User: The target is an excinuclease ATPase subunit from Gammaproteobacteria, possibly a single domain, and the binder is an antibody Fv.

Target: MNKLSLATAAALLAASAMQPALARDDKHLLPIQDVLDSADAQGKLGDDVKLHFSTQPQPAIAKTLGGDSSNAKTNAANKSDEEACRWAMLTALMKLQAKARTLGADAVVDIKSNYRNVPFESATEYECHAGAIMAGVSLRATYAKLK

Starting antibody: VH: DVQLQESGPSLVKPSQTLSLTCSVTGDSLAADILSWIRKFPGNRLEYMGYVELTGEKYYNPSLKSRISITRDTSKNQYYLDLNSVTTEDTATYYCANFFDSYWGQGTLVTVSA VL: DIVLTQSPATLSVTPGNSVSLSCRASQSVGDALHWYQQKSHESPRLLIKAANERASGIPSRFSGSGSGTDFTLSINSVETEDFGMYFCQQLQTSPYTFGGGTKLEIK

Structure prediction before any mutation:
């Protein structure tokens, strides 16, 4: 059995005593489809680059064109967390489509949440973090050409 | 790294439109939200407004319908137009990322006859 | 509009000493408050976001505390590079107003 040293116990107590209150950073798992079905997305997400989320059925791929991350933030002031998160997710997806176009990709595949490098894979939900000032979404994905 | 740089006239006559450009270099997708802020003589700061990548905008009500903030993503440029200026619009104008510490160097605009 | 009152207007300090700068809001802003530093002939630099989170690259001698209406920026062991203006900004309610500033100067 390992014993805790007095130095270890003292360090833990000192760290606890010095830790300030953290700003709000609420985790939300929200429906991907609410973003894709929004009126705002219809004007901003093109059909020229298909979006396929991790654990959804993936299309037949002719060639992969590399992986990437997409991080987006939006103003959370005067919005519900859910509304701010939808705008942040929309922005993150728009960034992926823009990069795909520059690479000649026609799809972004294996899309997953990746907040602080901790993946969250879901066919139906994305991860968003919201505070008083901002909401943020972090994605990882792969660019591809389809068969 | 992201760099922001304001450009435009340093002198504008009353009743004209003040037009400024913010150029973003280093990362073409870095500016999720681009803000305009101004600093008056006497160290008073005023948040003017922003535009998001999605096209969503916010304008300070004190500027009413005088302000327009727009962007051209193909040029990685953002624009400020302030109509019907008076000498009270004399200030140093900054563009900045809303959430990050990236501010432009600022440009002094004097409104004078 | 939410008024942010910063005090003192001027704070004289000998390098090596610690100081606290106050920002008081006319109504609650939760934790939606930023702190900026602006040295002469420079652009503002974000120090503290959301009341207490240090911005990237900001030395640990800077810290923020408070919530609601009363906020404090603390600088432990002031260095000569720290002299300049300090501003608070609220982002809870539009318009996103700034405080009038505190000038930190050498004693």

Where do they meet?

Advisor: H: and L: mark the antibody's heavy and light chains, each numbered sequentially, and target residues have no prefix. The heavy chain covers a strand at K73 to N75, nearby K79, and a helix face spanning W87 to K95. The light chain reaches A23 and A77, and both chains touch N75 and I133. All structures and binding outcomes here are computational estimates, not measurements.

User: What does the first trial, H:L29K + L:L91M, do?

Advisor: Computed binding goes down sharply. In the parent sequence, the best design so far, H:L29 in CDR-H1 grazes K95 and L:L91 in CDR-L3 rests against I133. The variant cannot be placed reliably, so repulsion between the new lysine and K95 is only a guess.

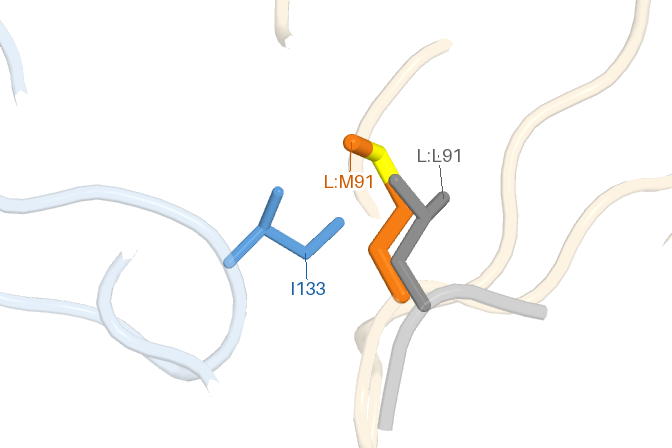
L:L91M is overlaid on the parent's pose near I133, with the old side chain gray, the new one orange and the target blue. Only one of the repeated predictions is pictured each time, with dashes for its possible hydrogen bonds; the description keeps to bonds found in a majority of the models.

User: What about H:T54N + H:E56L + L:T93N?

Advisor: This trial is predicted to boost binding greatly. In CDR-H2, H:T54 lies against K44, W87, L90 and T91, whereas asparagine touches W87 and hydrogen-bonds to its backbone and to T91. H:L56 gives up the glutamate's salt bridge to K79 but stays against W87. L:N93 brushes N78 where threonine has no stable contact, and the L:S94 backbone gains a hydrogen bond to N78.

An amide anchored to the helix and a leucine beside tryptophan plausibly fit better, though no mutation is isolated. All three enter the parent sequence.

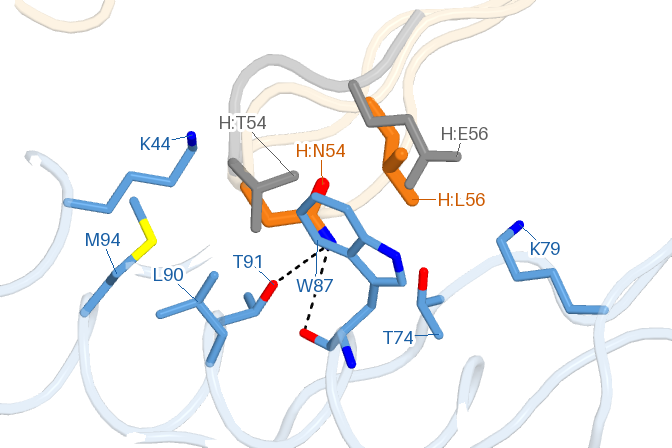
H:T54N + H:E56L appear with K44, K79, W87 and T91.

User: And H:L56W + L:A50F + L:S94Y?

Advisor: Computed binding goes down steeply. H:W56 reaches K79 as well as W87, L:F50 in CDR-L2 firms up a faint contact with I133, and L:Y94 leans on N78 without the serine's hydrogen bonds. H:E52 gains a salt bridge to K79, but other light-chain contacts with A21, R24 and I133 vanish, suggesting that the added bulk displaces that chain.

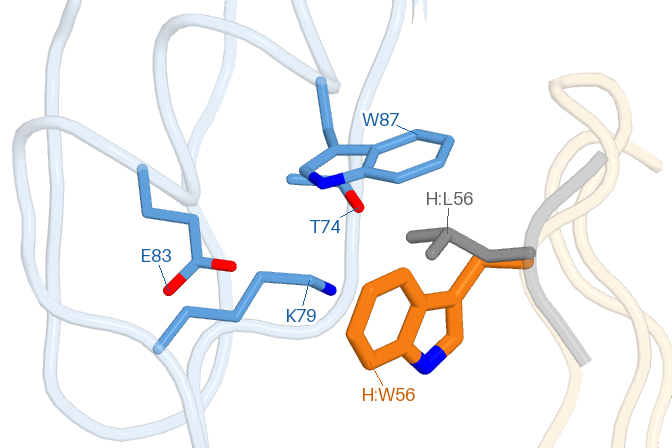
H:L56W is shown with T74, K79, E83 and W87.

User: How does H:N54Y + H:G55W + H:F99N fare?

Advisor: It is predicted to diminish binding greatly, and no dependable structure emerges. It replaces the amide bonded to W87 and T91, enlarges a glycine near K44, and removes the CDR-H3 ring lying against K73, T74, N75 and M134. Any of these could be responsible.

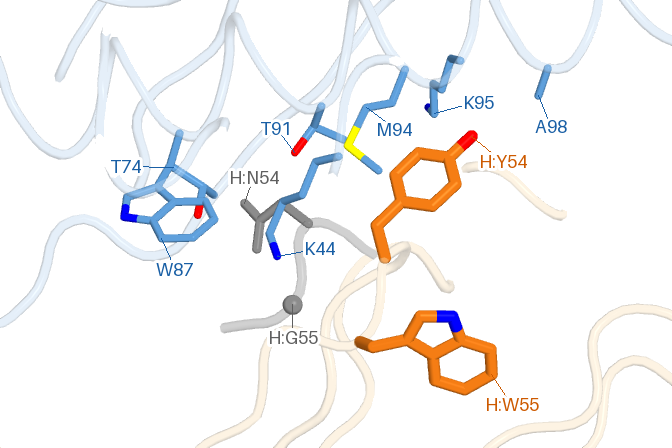
H:N54Y + H:G55W appear with K44, W87, T91 and M94.

User: What happens with H:D32K + H:G55W?

Advisor: Computed binding goes far down. H:D32 in CDR-H1 hydrogen-bonds to the K73 backbone and forms a salt bridge with K95. Reversing its charge probably brings repulsion, but the variant's placement is uncertain, and the tryptophan near K44 may contribute.

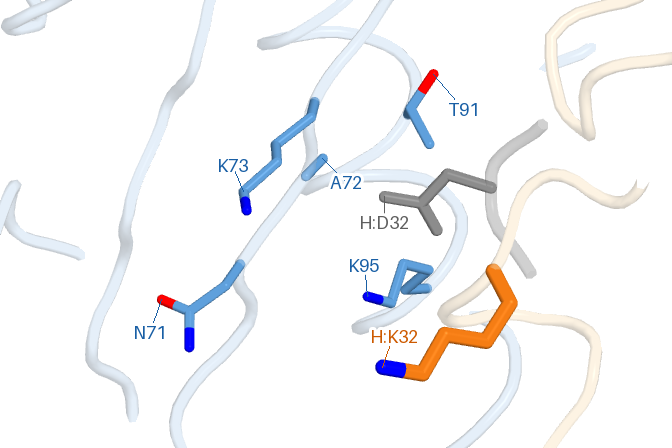
H:D32K is drawn with K73, T91 and K95.

User: And H:D32Y + H:D100S?

Advisor: The pair is predicted to diminish binding severely. These aspartates pair with K95 and K73, respectively, and neutral replacements cannot form salt bridges. Without a trustworthy pose, lost charge pairing remains an inference.

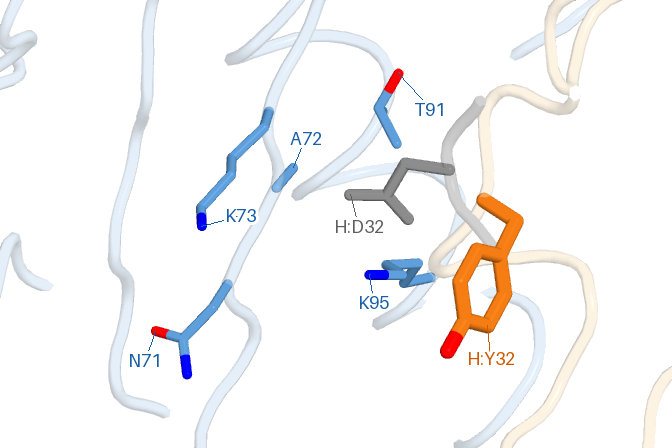
H:D32Y is overlaid on the parent's pose near K73 and K95.

User: What about H:N54K + H:D100R + L:S94G?

Advisor: Computed binding goes down heavily, with no reliable placement. The mutations remove the amide at the helix, put a positive charge where CDR-H3 pairs with K73, and delete a hydroxyl bonded to N78. Extra positive charge likely suits this lysine-rich site poorly.

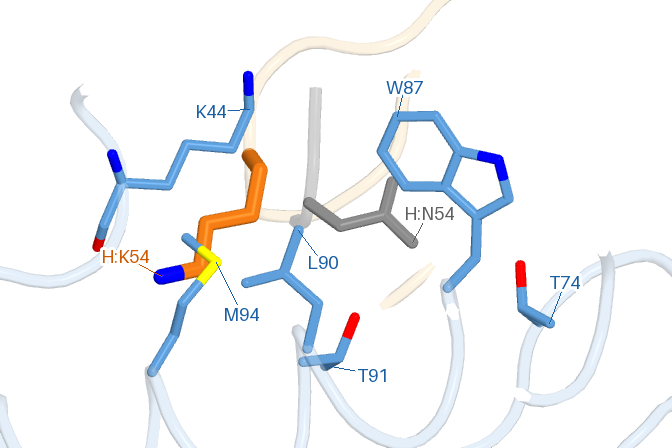
H:N54K is overlaid on the parent's pose near K44, W87 and T91.

User: What does H:D32Y + H:F99W do?

Advisor: It is predicted to diminish binding. H:Y32 keeps the K73 backbone bond and lies against A72, K73, T91 and K95, but has no salt bridge. H:W99 holds M134 while trading K73, T74 and N75 for I133, and L:S94 loses a hydrogen bond to N78. The larger rings apparently do not repay what is lost.

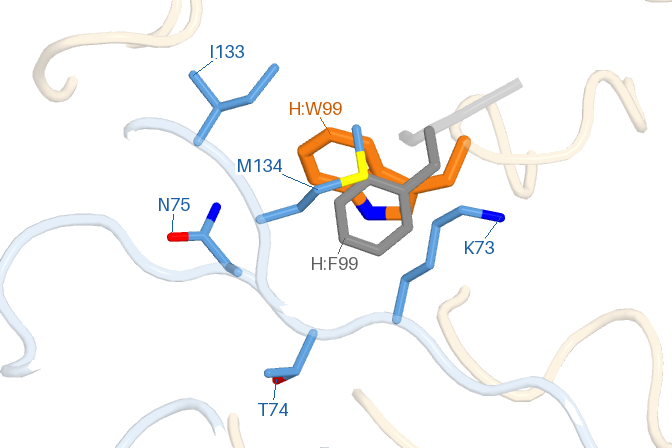
H:F99W appears with K73, T74, N75, I133 and M134.

User: How about H:D100S + L:A32G + L:L91F?

Advisor: Computed binding goes down sharply. H:S100 loses the K73 salt bridge, and both light-chain positions slip from close contact with I133 to a glancing touch. L:D31 also lets go of A23 and R24. Lost charge pairing and a looser hydrophobic fit may both matter.

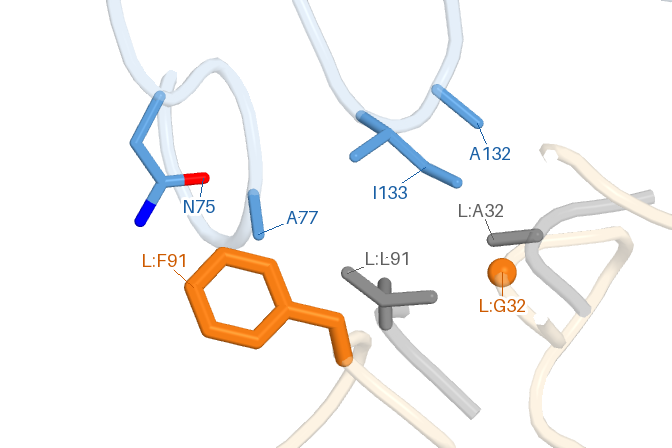
L:L91F + L:A32G are shown with N75, A77, A132 and I133.

User: And H:D32L + H:E52D?

Advisor: This trial is predicted to diminish binding greatly. Leucine cannot reproduce the polar bonds of H:D32 to K73 and K95. H:E52 in CDR-H2 hydrogen-bonds to T74 and the N75 backbone, which the shorter aspartate may not reach. The model is too uncertain to confirm either idea.

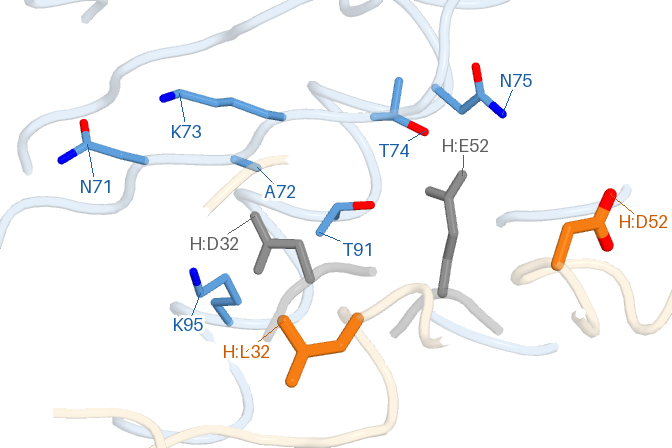
H:D32L + H:E52D appear with K73, T74, N75 and K95.

User: What comes of L:Q92R + L:Y96F?

Advisor: Computed binding goes up, and both CDR-L3 mutations join the parent sequence. L:R92 only skims A77 and N78, much like glutamine. L:F96 stays against A77 but lacks the tyrosine's hydrogen bond to N75, and the salt bridge from H:D100 to K73 also disappears. These contacts do not explain the gain.

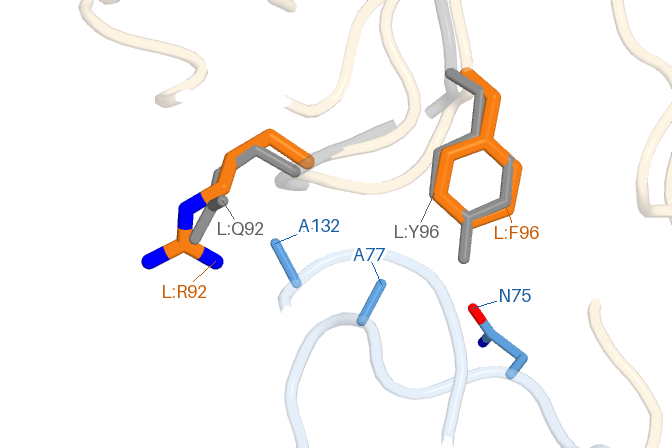
L:Y96F + L:Q92R are drawn with N75, A77 and A132.

User: What about L:A32Y + L:L91V?

Advisor: Computed binding goes down steeply. Both positions still touch I133, and the CDR-L1 tyrosine adds A132, but L:N93 loses a hydrogen bond to N78. Resizing the side chains around I133 may shift CDR-L3.

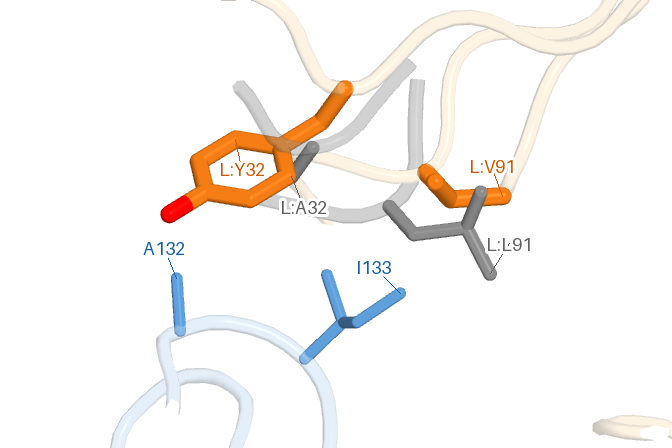
L:A32Y + L:L91V appear beside A132 and I133.

User: And H:D32Y + H:L56I?

Advisor: Together they are predicted to diminish binding severely, leaving no credible pose. Losing the salt bridge to K95 is again a suspect, although isoleucine's different branching could also disturb the contact with W87.

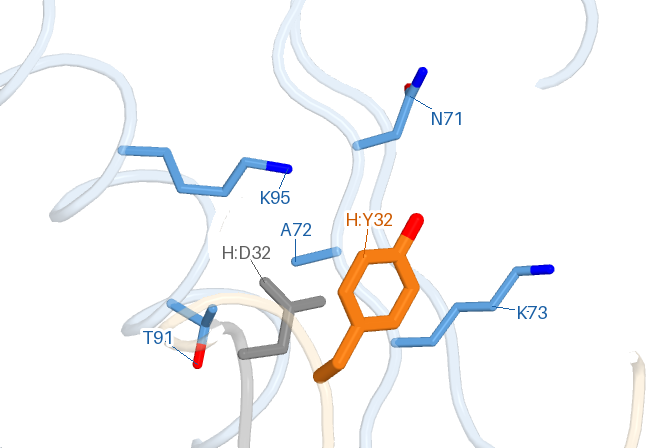
H:D32Y is shown with A72, K73, T91 and K95.

User: How does H:N54D + L:R92Y fare?

Advisor: Computed binding goes far down. H:D54 still touches W87, bonds to T91 and adds M94, but loses the W87 backbone bond, plausibly because aspartate lacks the amide's hydrogen donor. H:E52 also loses its bond to the N75 backbone. L:Y92 stays marginal near A77 and N78, which points toward H:N54D without proving it.

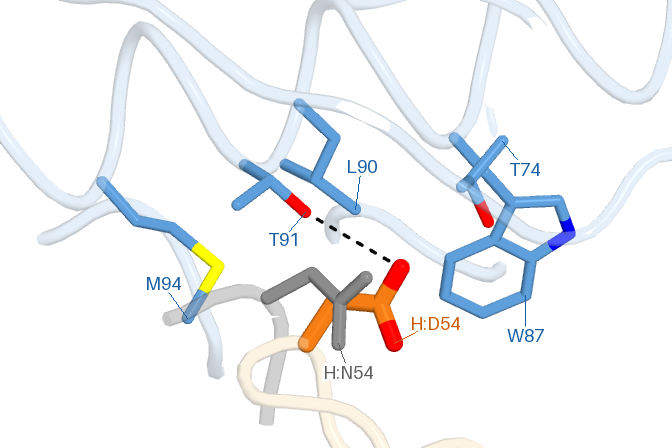
H:N54D appears with W87, L90, T91 and M94.

User: What does H:I33M + L:D31T do?

Advisor: It is predicted to boost binding, and both mutations are kept. In CDR-H1, methionine retains the isoleucine's contact with N75 but leaves T74. In CDR-L1, threonine leaves A23 and grazes A132, while L:A32 loses I133. Meanwhile H:E52 gains a hydrogen bond to N75, H:N54 settles against T91, and H:F99 against T74. The benefit may come from these neighbours seating better.

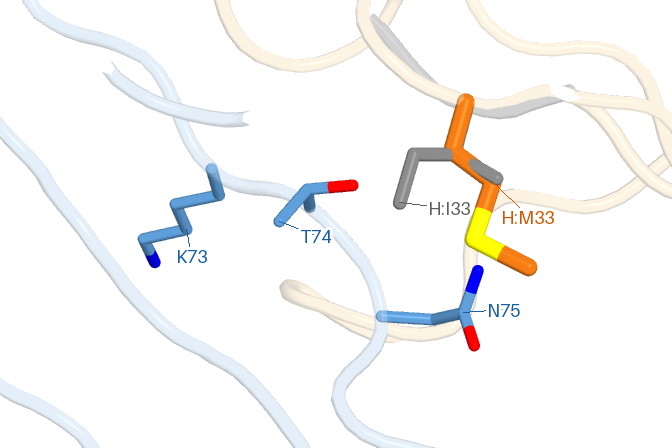
H:I33M is drawn with K73, T74 and N75.

User: Which design is best overall?

Advisor: It carries H:I33M + H:T54N + H:E56L + L:D31T + L:Q92R + L:T93N + L:Y96F. Its computed binding is far above that of the starting antibody, and its interface is confidently modelled.

Final antibody: VH: DVQLQESGPSLVKPSQTLSLTCSVTGDSLAADMLSWIRKFPGNRLEYMGYVELNGLKYYNPSLKSRISITRDTSKNQYYLDLNSVTTEDTATYYCANFFDSYWGQGTLVTVSA VL: DIVLTQSPATLSVTPGNSVSLSCRASQSVGTALHWYQQKSHESPRLLIKAANERASGIPSRFSGSGSGTDFTLSINSVETEDFGMYFCQQLRNSPFTFGGGTKLEIK

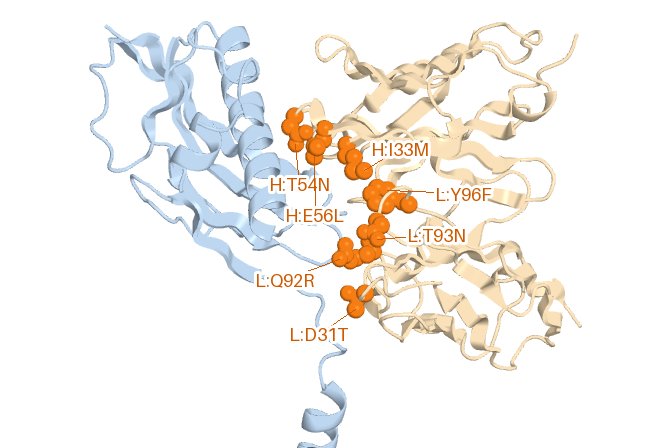
The whole final complex shows the target in pale blue, the binder in pale orange and the mutated side chains as orange spheres.

User: What does this target want from a binder?

Advisor: Mutations always come in groups here, so preferences at single positions are inferred. The predictions favor aspartate at H:D32, facing K95, and probably at H:D100, facing K73, although that salt bridge comes and goes. Along the helix, they favor an amide at H:N54 with leucines at H:L53 and H:L56. The strand suits hydrogen bonds from H:Y50 and H:E52, flexible H:M33 and the ring of H:F99. On the light chain, they favor leucine at L:L91 against I133, small L:A32, polar L:N93 and L:S94 near N78, and aromatic L:F96 on A77.

They argue against losing the acid at H:D32, placing positive charge near the target's lysines, putting a charge at H:N54, and crowding CDR-H2 or the surroundings of I133 with larger aromatic side chains.